A largely apolar patch on a β-sheet poses a chemical problem: a binder has to cover aromatic and branched side chains while also accommodating the charges, hydroxyls and backbone groups among them. Here the patch and its neighboring loops belong to NapD, the periplasmic nitrate reductase chaperone from Verrucomicrobiaceae, and the binder is a nanobody. All structures and outcomes described here are model predictions, not experimental results.

Target, possibly one domain of the protein: MPISGLVITLAEDCRLAQEAVTALAARPEIMMGARQQRWLPVAVDGRDQTHSREVHDWIGLQPGVTFVDVTSVSFEIDSPLSAEVGHT

Starting nanobody: QVQLVETGGGLVQAGGSLRLSCAASGNTSSILRMGWYRQAPGKQRELVAAINIEGETKYADSVQGRFTISRDNAKNAVYLQMNSLTPEDTAVYFCNALAPSDDPDEDFVDYWGQGTQVTVSS

Predicted complex (target, then binder):
Amino acid sequence: MPISGLVITLAEDCRLAQEAVTALAARPEIMMGARQQRWLPVAVDGRDQTHSREVHDWIGLQPGVTFVDVTSVSFEIDSPLSAEVGHT
Amino acid sequence: QVQLVETGGGLVQAGGSLRLSCAASGNTSSILRMGWYRQAPGKQRELVAAINIEGETKYADSVQGRFTISRDNAKNAVYLQMNSLTPEDTAVYFCNALAPSDDPDEDFVDYWGQGTQVTVSS
Repeated sequence: MPISGLVITLAEDCRLAQEAVTALAARPEIMMGARQQRWLPVAVDGRDQTHSREVHDWIGLQPGVTFVDVTSVSFEIDSPLSAEVGHT
Repeated sequence: QVQLVETGGGLVQAGGSLRLSCAASGNTSSILRMGWYRQAPGKQRELVAAINIEGETKYADSVQGRFTISRDNAKNAVYLQMNSLTPEDTAVYFCNALAPSDDPDEDFVDYWGQGTQVTVSS
């Protein structure tokens, strides 16, 4: 299944933005790239197209997420299982 | 690089309508989202409306139901239809595009137009 990239635009409220990042990091389907300002690149690798769409929609419902945009831009992706080690 | 050119600003009476246009040129196939921001004197620039490549839209609460954003992908242009205008809509309106960056150290960049003045008289 092809993996599409998303660009998450985070809320200006730093607390809400941090809560959104934490929530997204808890989903194994979501691979996060390096945040740039308020933009957070992610990739969604669901079981199938329906599951990936559900994850996409769930992302948009997070209070700290202002926009979700589809992109074909290649970006470096942090593994969800190794992300905590790479940031200490 | 993307260049944005706004047209359609001007003076209009309260209750009137105005249509803004923004044409994009350059590396337009990479644009992820286009939209309109506005800045009134003494205020911060604020989002008015945006539309992404999937056609999803977002509006500021203050313009919901009065303004409509639309996109012509073949012309790489977005339009803002502004109805039921009030003096509080008076501002410089800026076209904006979110796109991948040409800088290898950056993933994304905002592009901005020069701005077009909209003045709503009471």

Numbering runs sequentially along each chain and follows no antibody scheme. Substitutions are always in the binder. Each candidate is built on and compared with the reference, the best design so far, which at first is the starting nanobody.

## Candidate 1: position 107

Asp107Leu, in CDR3, is predicted to be neutral. Leucine keeps the backbone hydrogen bond to target Gln36 and adds packing against target Gln36 and Val73. However, binder Glu106 leaves target Gln36 and binder Phe108 leaves target Pro41, so gains and losses may cancel. The reference stays the same.

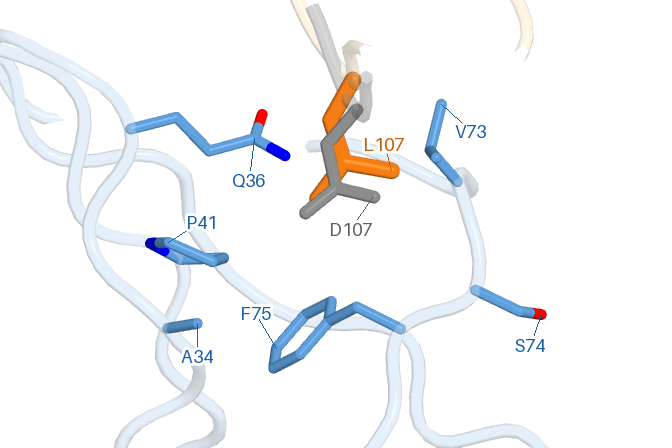
Asp107Leu near target Gln36, Pro41 and Val73, with the old side chain in gray, the new one in orange and target residues in blue. These views use one predicted model apiece and draw its polar contacts as dashes; the text goes by what most predictions agree on, which may be fewer bonds.

## Candidate 2: position 53

Ile53Pro, in CDR2, is predicted to weaken binding greatly and is discarded. Isoleucine only grazes target Val70, yet the variant cannot be placed reliably on the target. Proline restricts the backbone and removes an amide hydrogen, so it may distort the loop.

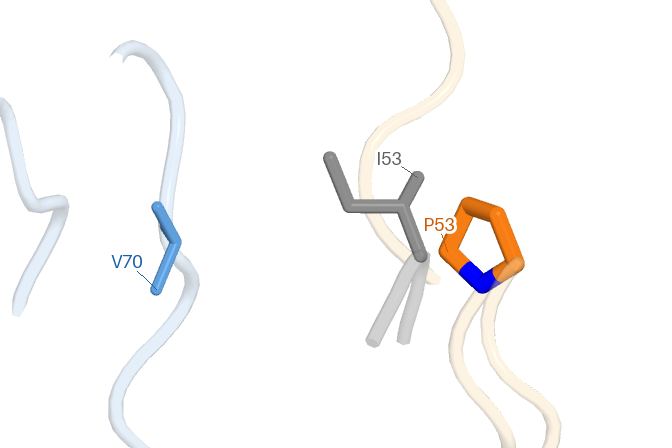
Ile53Pro beside target Val70.

## Candidate 3: position 110

With Asp110Trp, in CDR3, predicted affinity decreases sharply. The aspartate rests against target Trp39, but the tryptophan variant has no dependable pose. Either the added bulk or the lost charge could be responsible, and the substitution is dropped.

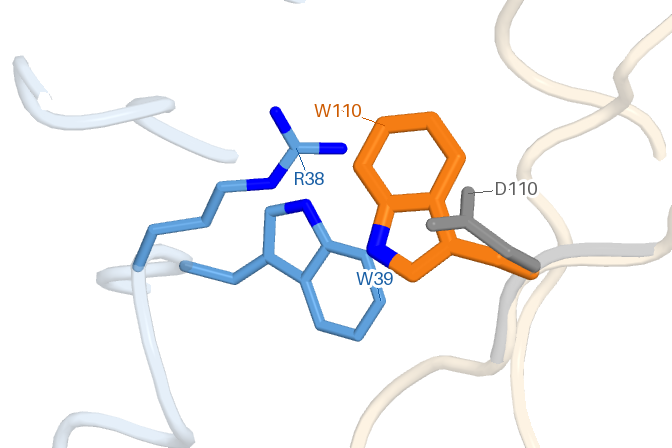
Asp110Trp overlaid on the reference pose, near target Arg38 and Trp39.

## Candidate 4: position 110

Asp110Asn is also predicted to be strongly deleterious, and the aspartate stays. Asparagine is almost the same size, yet the complex again cannot be modelled with confidence. This suggests that the carboxylate matters, although its packing on target Trp39 does not explain why.

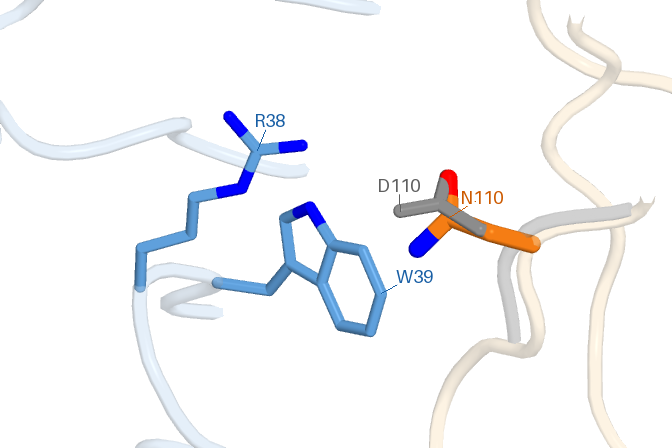
Asp110Asn overlaid on the reference pose, near target Arg38 and Trp39.

## Candidate 5: positions 32 and 107

With Leu32Phe + Asp107Asn, in CDR1 and CDR3, predicted binding is essentially unchanged. Leucine touches target Thr71, and the larger ring also reaches target Val7 and Asp69. Asparagine preserves the backbone hydrogen bond to target Gln36, while binder Asn52 gains contact with target Phe67. The extra contacts bring no net benefit, and neither substitution is kept.

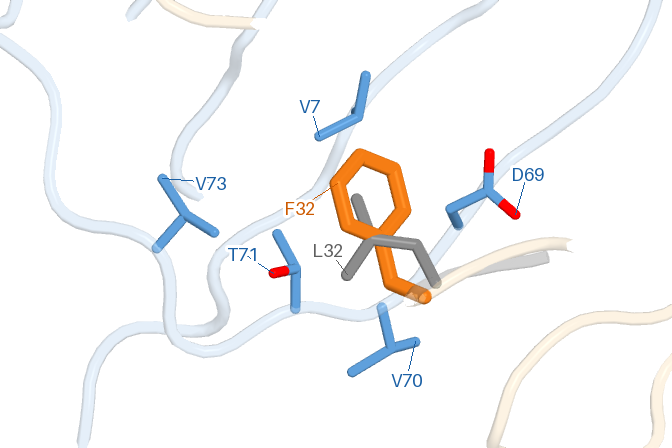
Leu32Phe among target Val7, Asp69 and Thr71.

## Candidate 6: position 54

Glu54Ile, in CDR2, is predicted to strengthen binding greatly. Both side chains lie against target Val70, but isoleucine offers it a hydrocarbon partner, probably avoiding the cost of stripping water from a carboxylate. Binder Glu56 also gains packing and a hydrogen bond with target His56, though it nears the like charge of target Asp57, and binder Phe108 loses target Pro41. This candidate becomes the reference.

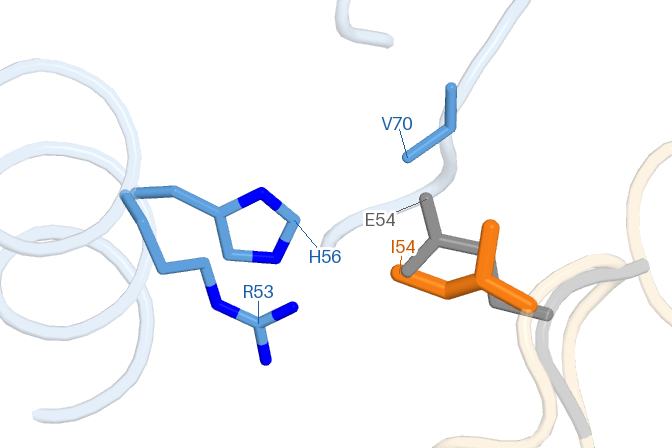
Glu54Ile with target Arg53, His56 and Val70.

## Candidate 7: positions 53 and 100

Predicted binding is reduced by Ile53Pro + Pro100Leu, in CDR2 and CDR3, and the pair is set aside. Leu100 touches target Val73 as proline does, but Pro53 gives up the isoleucine's contact with target Val70. Its neighbors let go too: binder Asn52 loses its hydrogen bond to the target Val68 backbone, Ile54 its packing on target Val70, and Glu56 its salt bridge to target Arg53. This pattern and candidate 2 suggest that Pro53 is the cause.

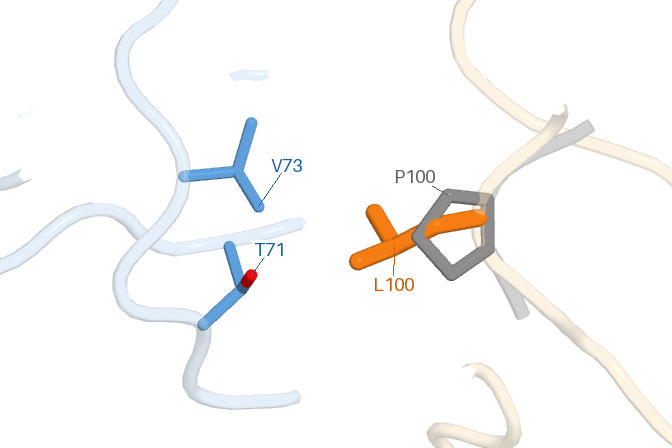
Pro100Leu next to target Thr71 and Val73.

## Candidate 8: positions 33 and 110

Arg33Leu + Asp110Phe, in CDR1 and CDR3, brings a large decrease in predicted affinity and is not retained. No credible pose emerges. Leucine cannot reproduce the arginine's salt bridge to target Asp69 or its hydrogen bond to target Thr9. Since other replacements of binder Asp110 do as poorly alone, the arginine's share is unknown.

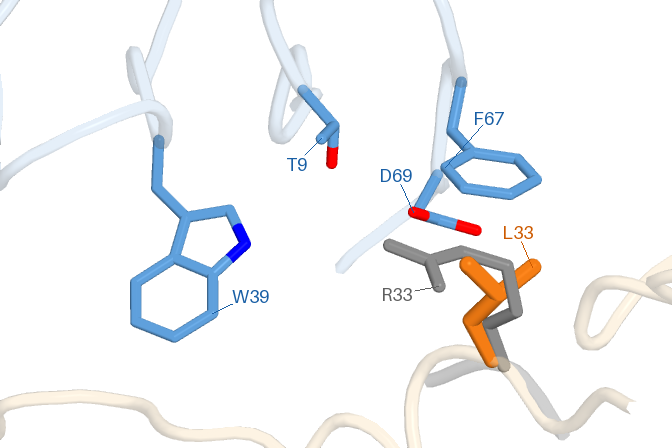
Arg33Leu overlaid on the reference pose, near target Thr9, Phe67 and Asp69.

## Candidate 9: position 32

Leu32Asp, in CDR1, is predicted to be highly deleterious. Aspartate still touches target Thr71 and adds hydrogen bonds to it and to the target Ser72 backbone. Binder Asn52 and Phe108 gain packing, but framework Leu47 loses target Phe67 and binder Glu56 loses packing on target His56. The new bonds probably fail to repay the desolvation of a charge, so leucine remains.

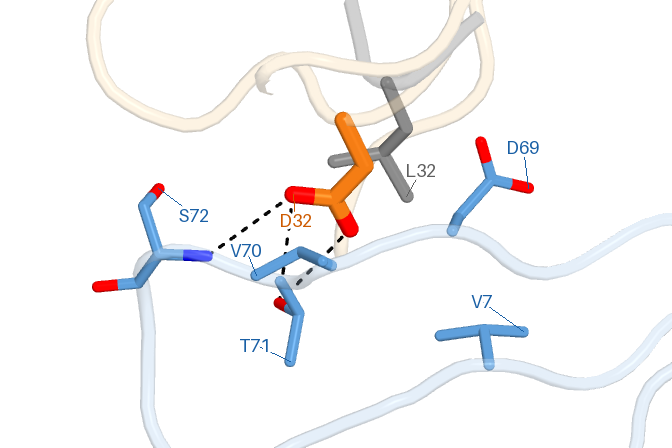
Leu32Asp near target Asp69, Thr71 and Ser72.

## Candidate 10: position 52

For Asn52Tyr, in CDR2, predicted binding is greatly reduced. The compact asparagine hydrogen-bonds to the backbone of target Val68, whereas the tyrosine variant finds no reliable placement. A large ring likely cannot fit so close to the strand, and the reference stands.

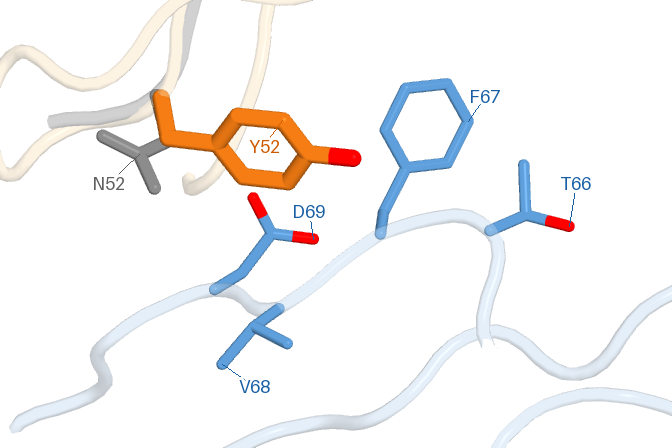
Asn52Tyr overlaid on the reference pose, along target Phe67, Val68 and Asp69.

## Candidate 11: positions 54 and 109

Ile54Val + Val109Thr, in CDR2 and CDR3, is predicted to weaken binding and is dropped. Val54 still meets target Val70, and Thr109, like the valine it replaces, only brushes target Trp39. Binder Arg33 loses its hydrogen bond to target Thr9, and binder Glu56 its packing on target His56. The shorter side chain at 54 may fit less snugly, but the two effects cannot be separated.

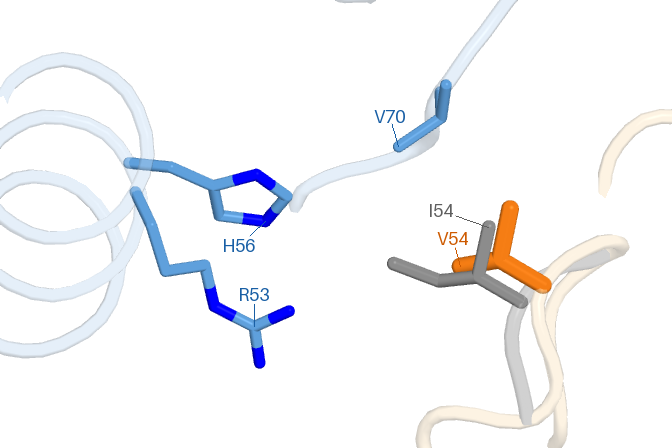
Ile54Val with target Arg53, His56 and Val70.

## Candidate 12: position 56

With Glu56Gly, in CDR2, predicted affinity decreases steeply, so glutamate is kept. Glycine makes no lasting contact, forfeiting the salt bridge to target Arg53 and the hydrogen bond to target His56. Binder Asn52 and Ile54 also lose their holds on target Val68 and Val70. The glutamate appears to anchor the loop, and glycine's flexibility may add to the loss.

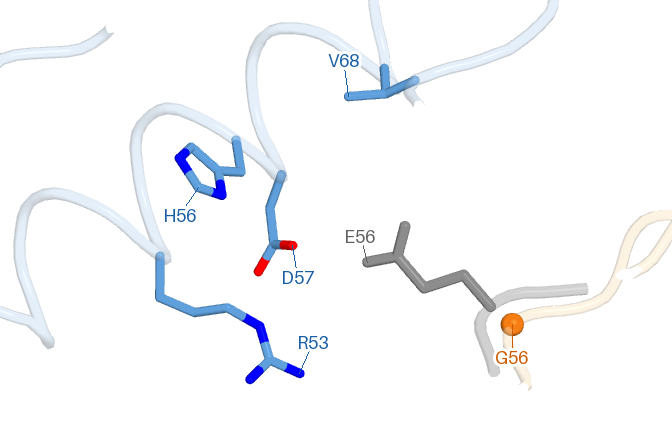
Glu56Gly facing target Arg53, His56 and Asp57.

## Candidate 13: positions 52 and 108

Asn52Leu + Phe108Arg, in CDR2 and CDR3, is predicted to weaken binding severely and is discarded. The model yields no trustworthy pose. Leucine's side chain cannot hydrogen-bond to target Val68, and arginine brings a charge where phenylalanine covers target Val7 and Trp39. Either could account for the result.

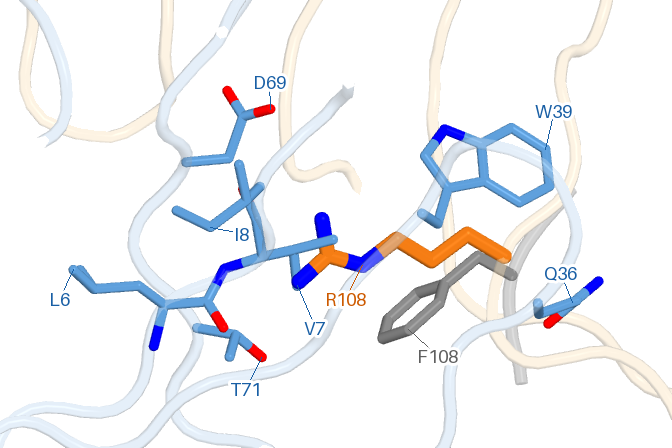
Phe108Arg overlaid on the reference pose, near target Val7, Gln36 and Trp39.

## Candidate 14: position 100

Predicted binding is improved by Pro100Glu, in CDR3. Glutamate keeps proline's packing on target Val73 and adds hydrogen bonds to target Thr71 and to both the side chain and backbone of target Ser72. These partners plausibly satisfy the carboxylate. Binder Asp107 gains contact with target Val73 and binder Phe108 with target Pro41 and Thr71, while binder Glu56 loses packing on target His56. This is the new reference.

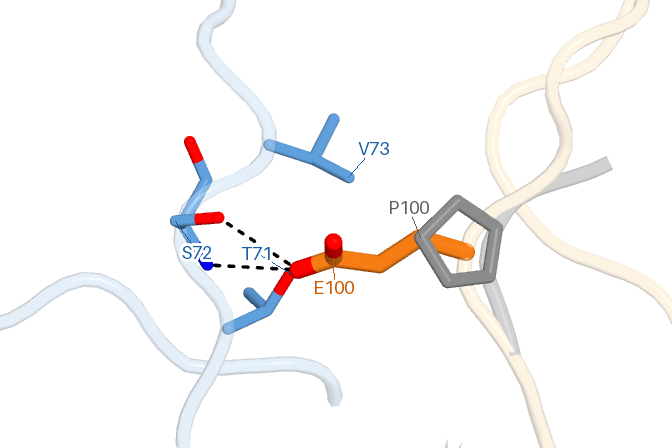
Pro100Glu beside target Thr71, Ser72 and Val73.

## Candidate 15: position 98

Leu98Tyr, in CDR3, is predicted to be strongly deleterious and is not adopted. Leucine contacts target Trp39, and tyrosine extends to target Val7 and Asp69 as well. However, binder Glu100 loses both hydrogen bonds to target Ser72, and binder Glu106 slips off target Gln36. The hydroxyl-tipped ring may reach too far and displace the loop.

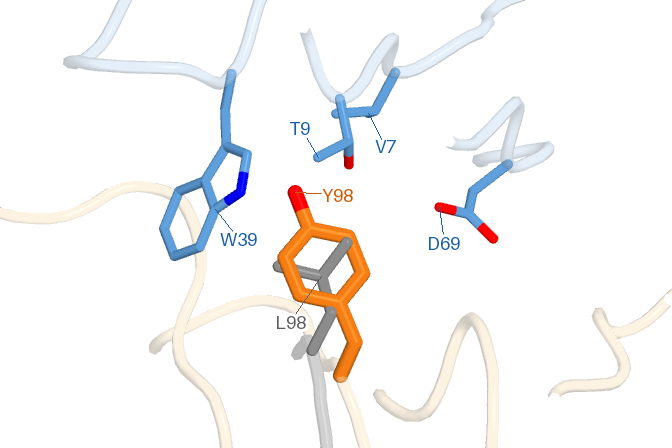
Leu98Tyr among target Val7, Trp39 and Asp69.

## Candidate 16: positions 98 and 107

With Leu98Phe + Asp107Leu, both in CDR3, predicted affinity increases. Phenylalanine adds target Val7 to the Trp39 contact without reaching target Asp69. Leu107 keeps the contacts with target Gln36 and Val73 and takes over target Pro41 from binder Phe108. Binder Glu100 loses only its bond to the target Ser72 side chain. Better apolar coverage is a likely reason, but neither substitution is tested alone on this background. Both enter the reference.

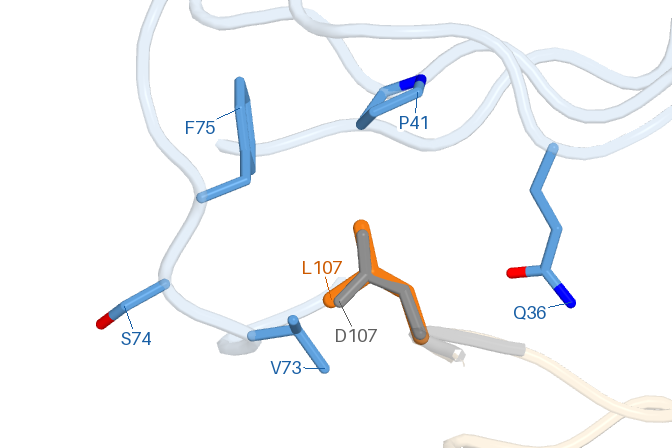
Asp107Leu near target Gln36, Pro41 and Val73.

## Candidate 17: position 98

Phe98Glu, in CDR3, leaves predicted binding greatly reduced. Glutamate forms a salt bridge with target Arg38 and a hydrogen bond with target Trp39, but abandons target Val7 and sits near the negative target Asp69. Repulsion and lost apolar packing seem to outweigh the new bonds, so phenylalanine stays.

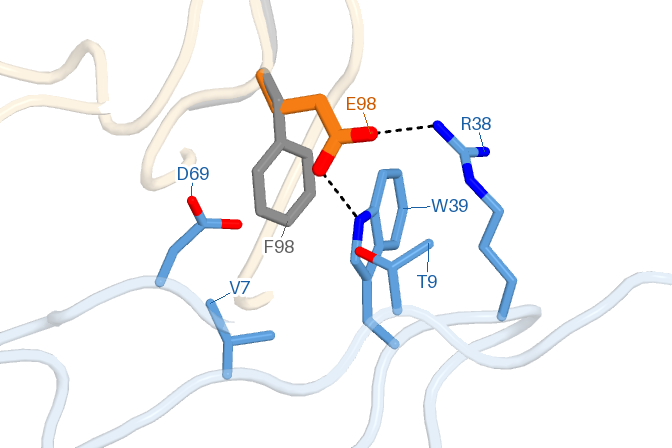
Phe98Glu with target Val7, Arg38, Trp39 and Asp69.

## Candidate 18: position 109

Val109Ile, in CDR3, is predicted to be neutral and is not carried forward. Both side chains merely skim target Trp39, so the extra carbon presumably has little to engage.

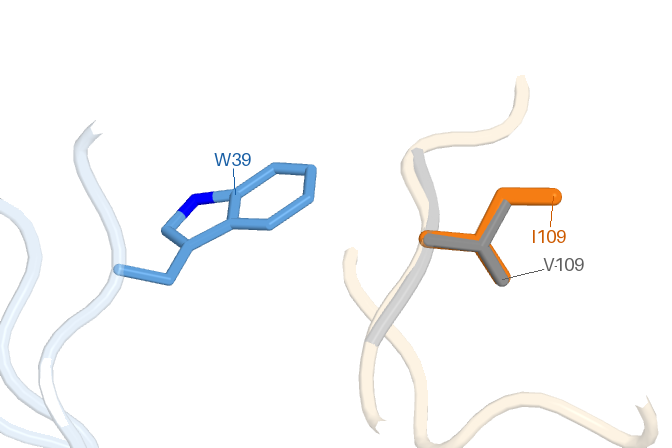
Val109Ile beside target Trp39.

## What the predictions favor

The best design is candidate 16, which carries Glu54Ile + Leu98Phe + Pro100Glu + Asp107Leu. Its interface is modelled with confidence, and its predicted binding is greatly improved over the start.

Final nanobody: QVQLVETGGGLVQAGGSLRLSCAASGNTSSILRMGWYRQAPGKQRELVAAINIIGETKYADSVQGRFTISRDNAKNAVYLQMNSLTPEDTAVYFCNAFAESDDPDELFVDYWGQGTQVTVSS

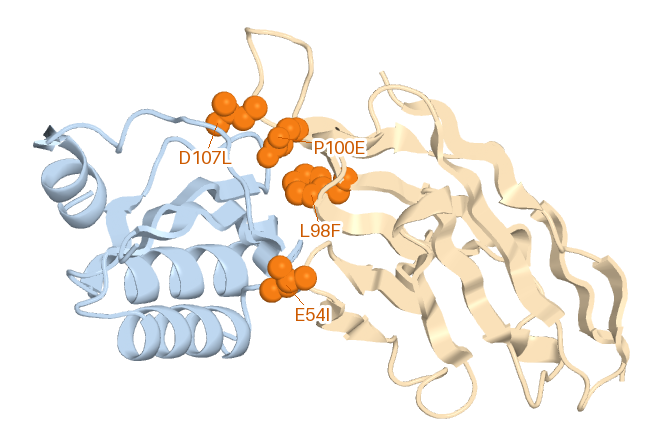
The final complex, with the target in pale blue, the binder in pale orange and side chains that differ from the start as orange spheres.

The predictions favor apolar side chains over the target's apolar ones. Binder Ile54 meets target Val70, Phe98 and Phe108 cover target Val7 and Trp39, and Leu107 spans target Pro41 and Val73. Binder Leu47 and Ala50 lie on target Phe67, and Leu32 on target Thr71.

Polar groups are favored where they have suitable partners: binder Glu100 at target Thr71 and Ser72, Asn52 at the target Val68 backbone, and Arg33 at target Asp69, though the arginine is never tested alone. Binder Glu56 and Asp110 are also worth keeping, even though Glu56 is not among the final design's steady contacts and the need for Asp110 is unexplained.

The predictions disfavor proline at binder position 53, glycine at 56, tyrosine at 52 or 98, and acidic side chains at 32, 54 or 98. On this target, an added hydrogen bond or salt bridge does not appear to make up for putting a charge where apolar packing fits.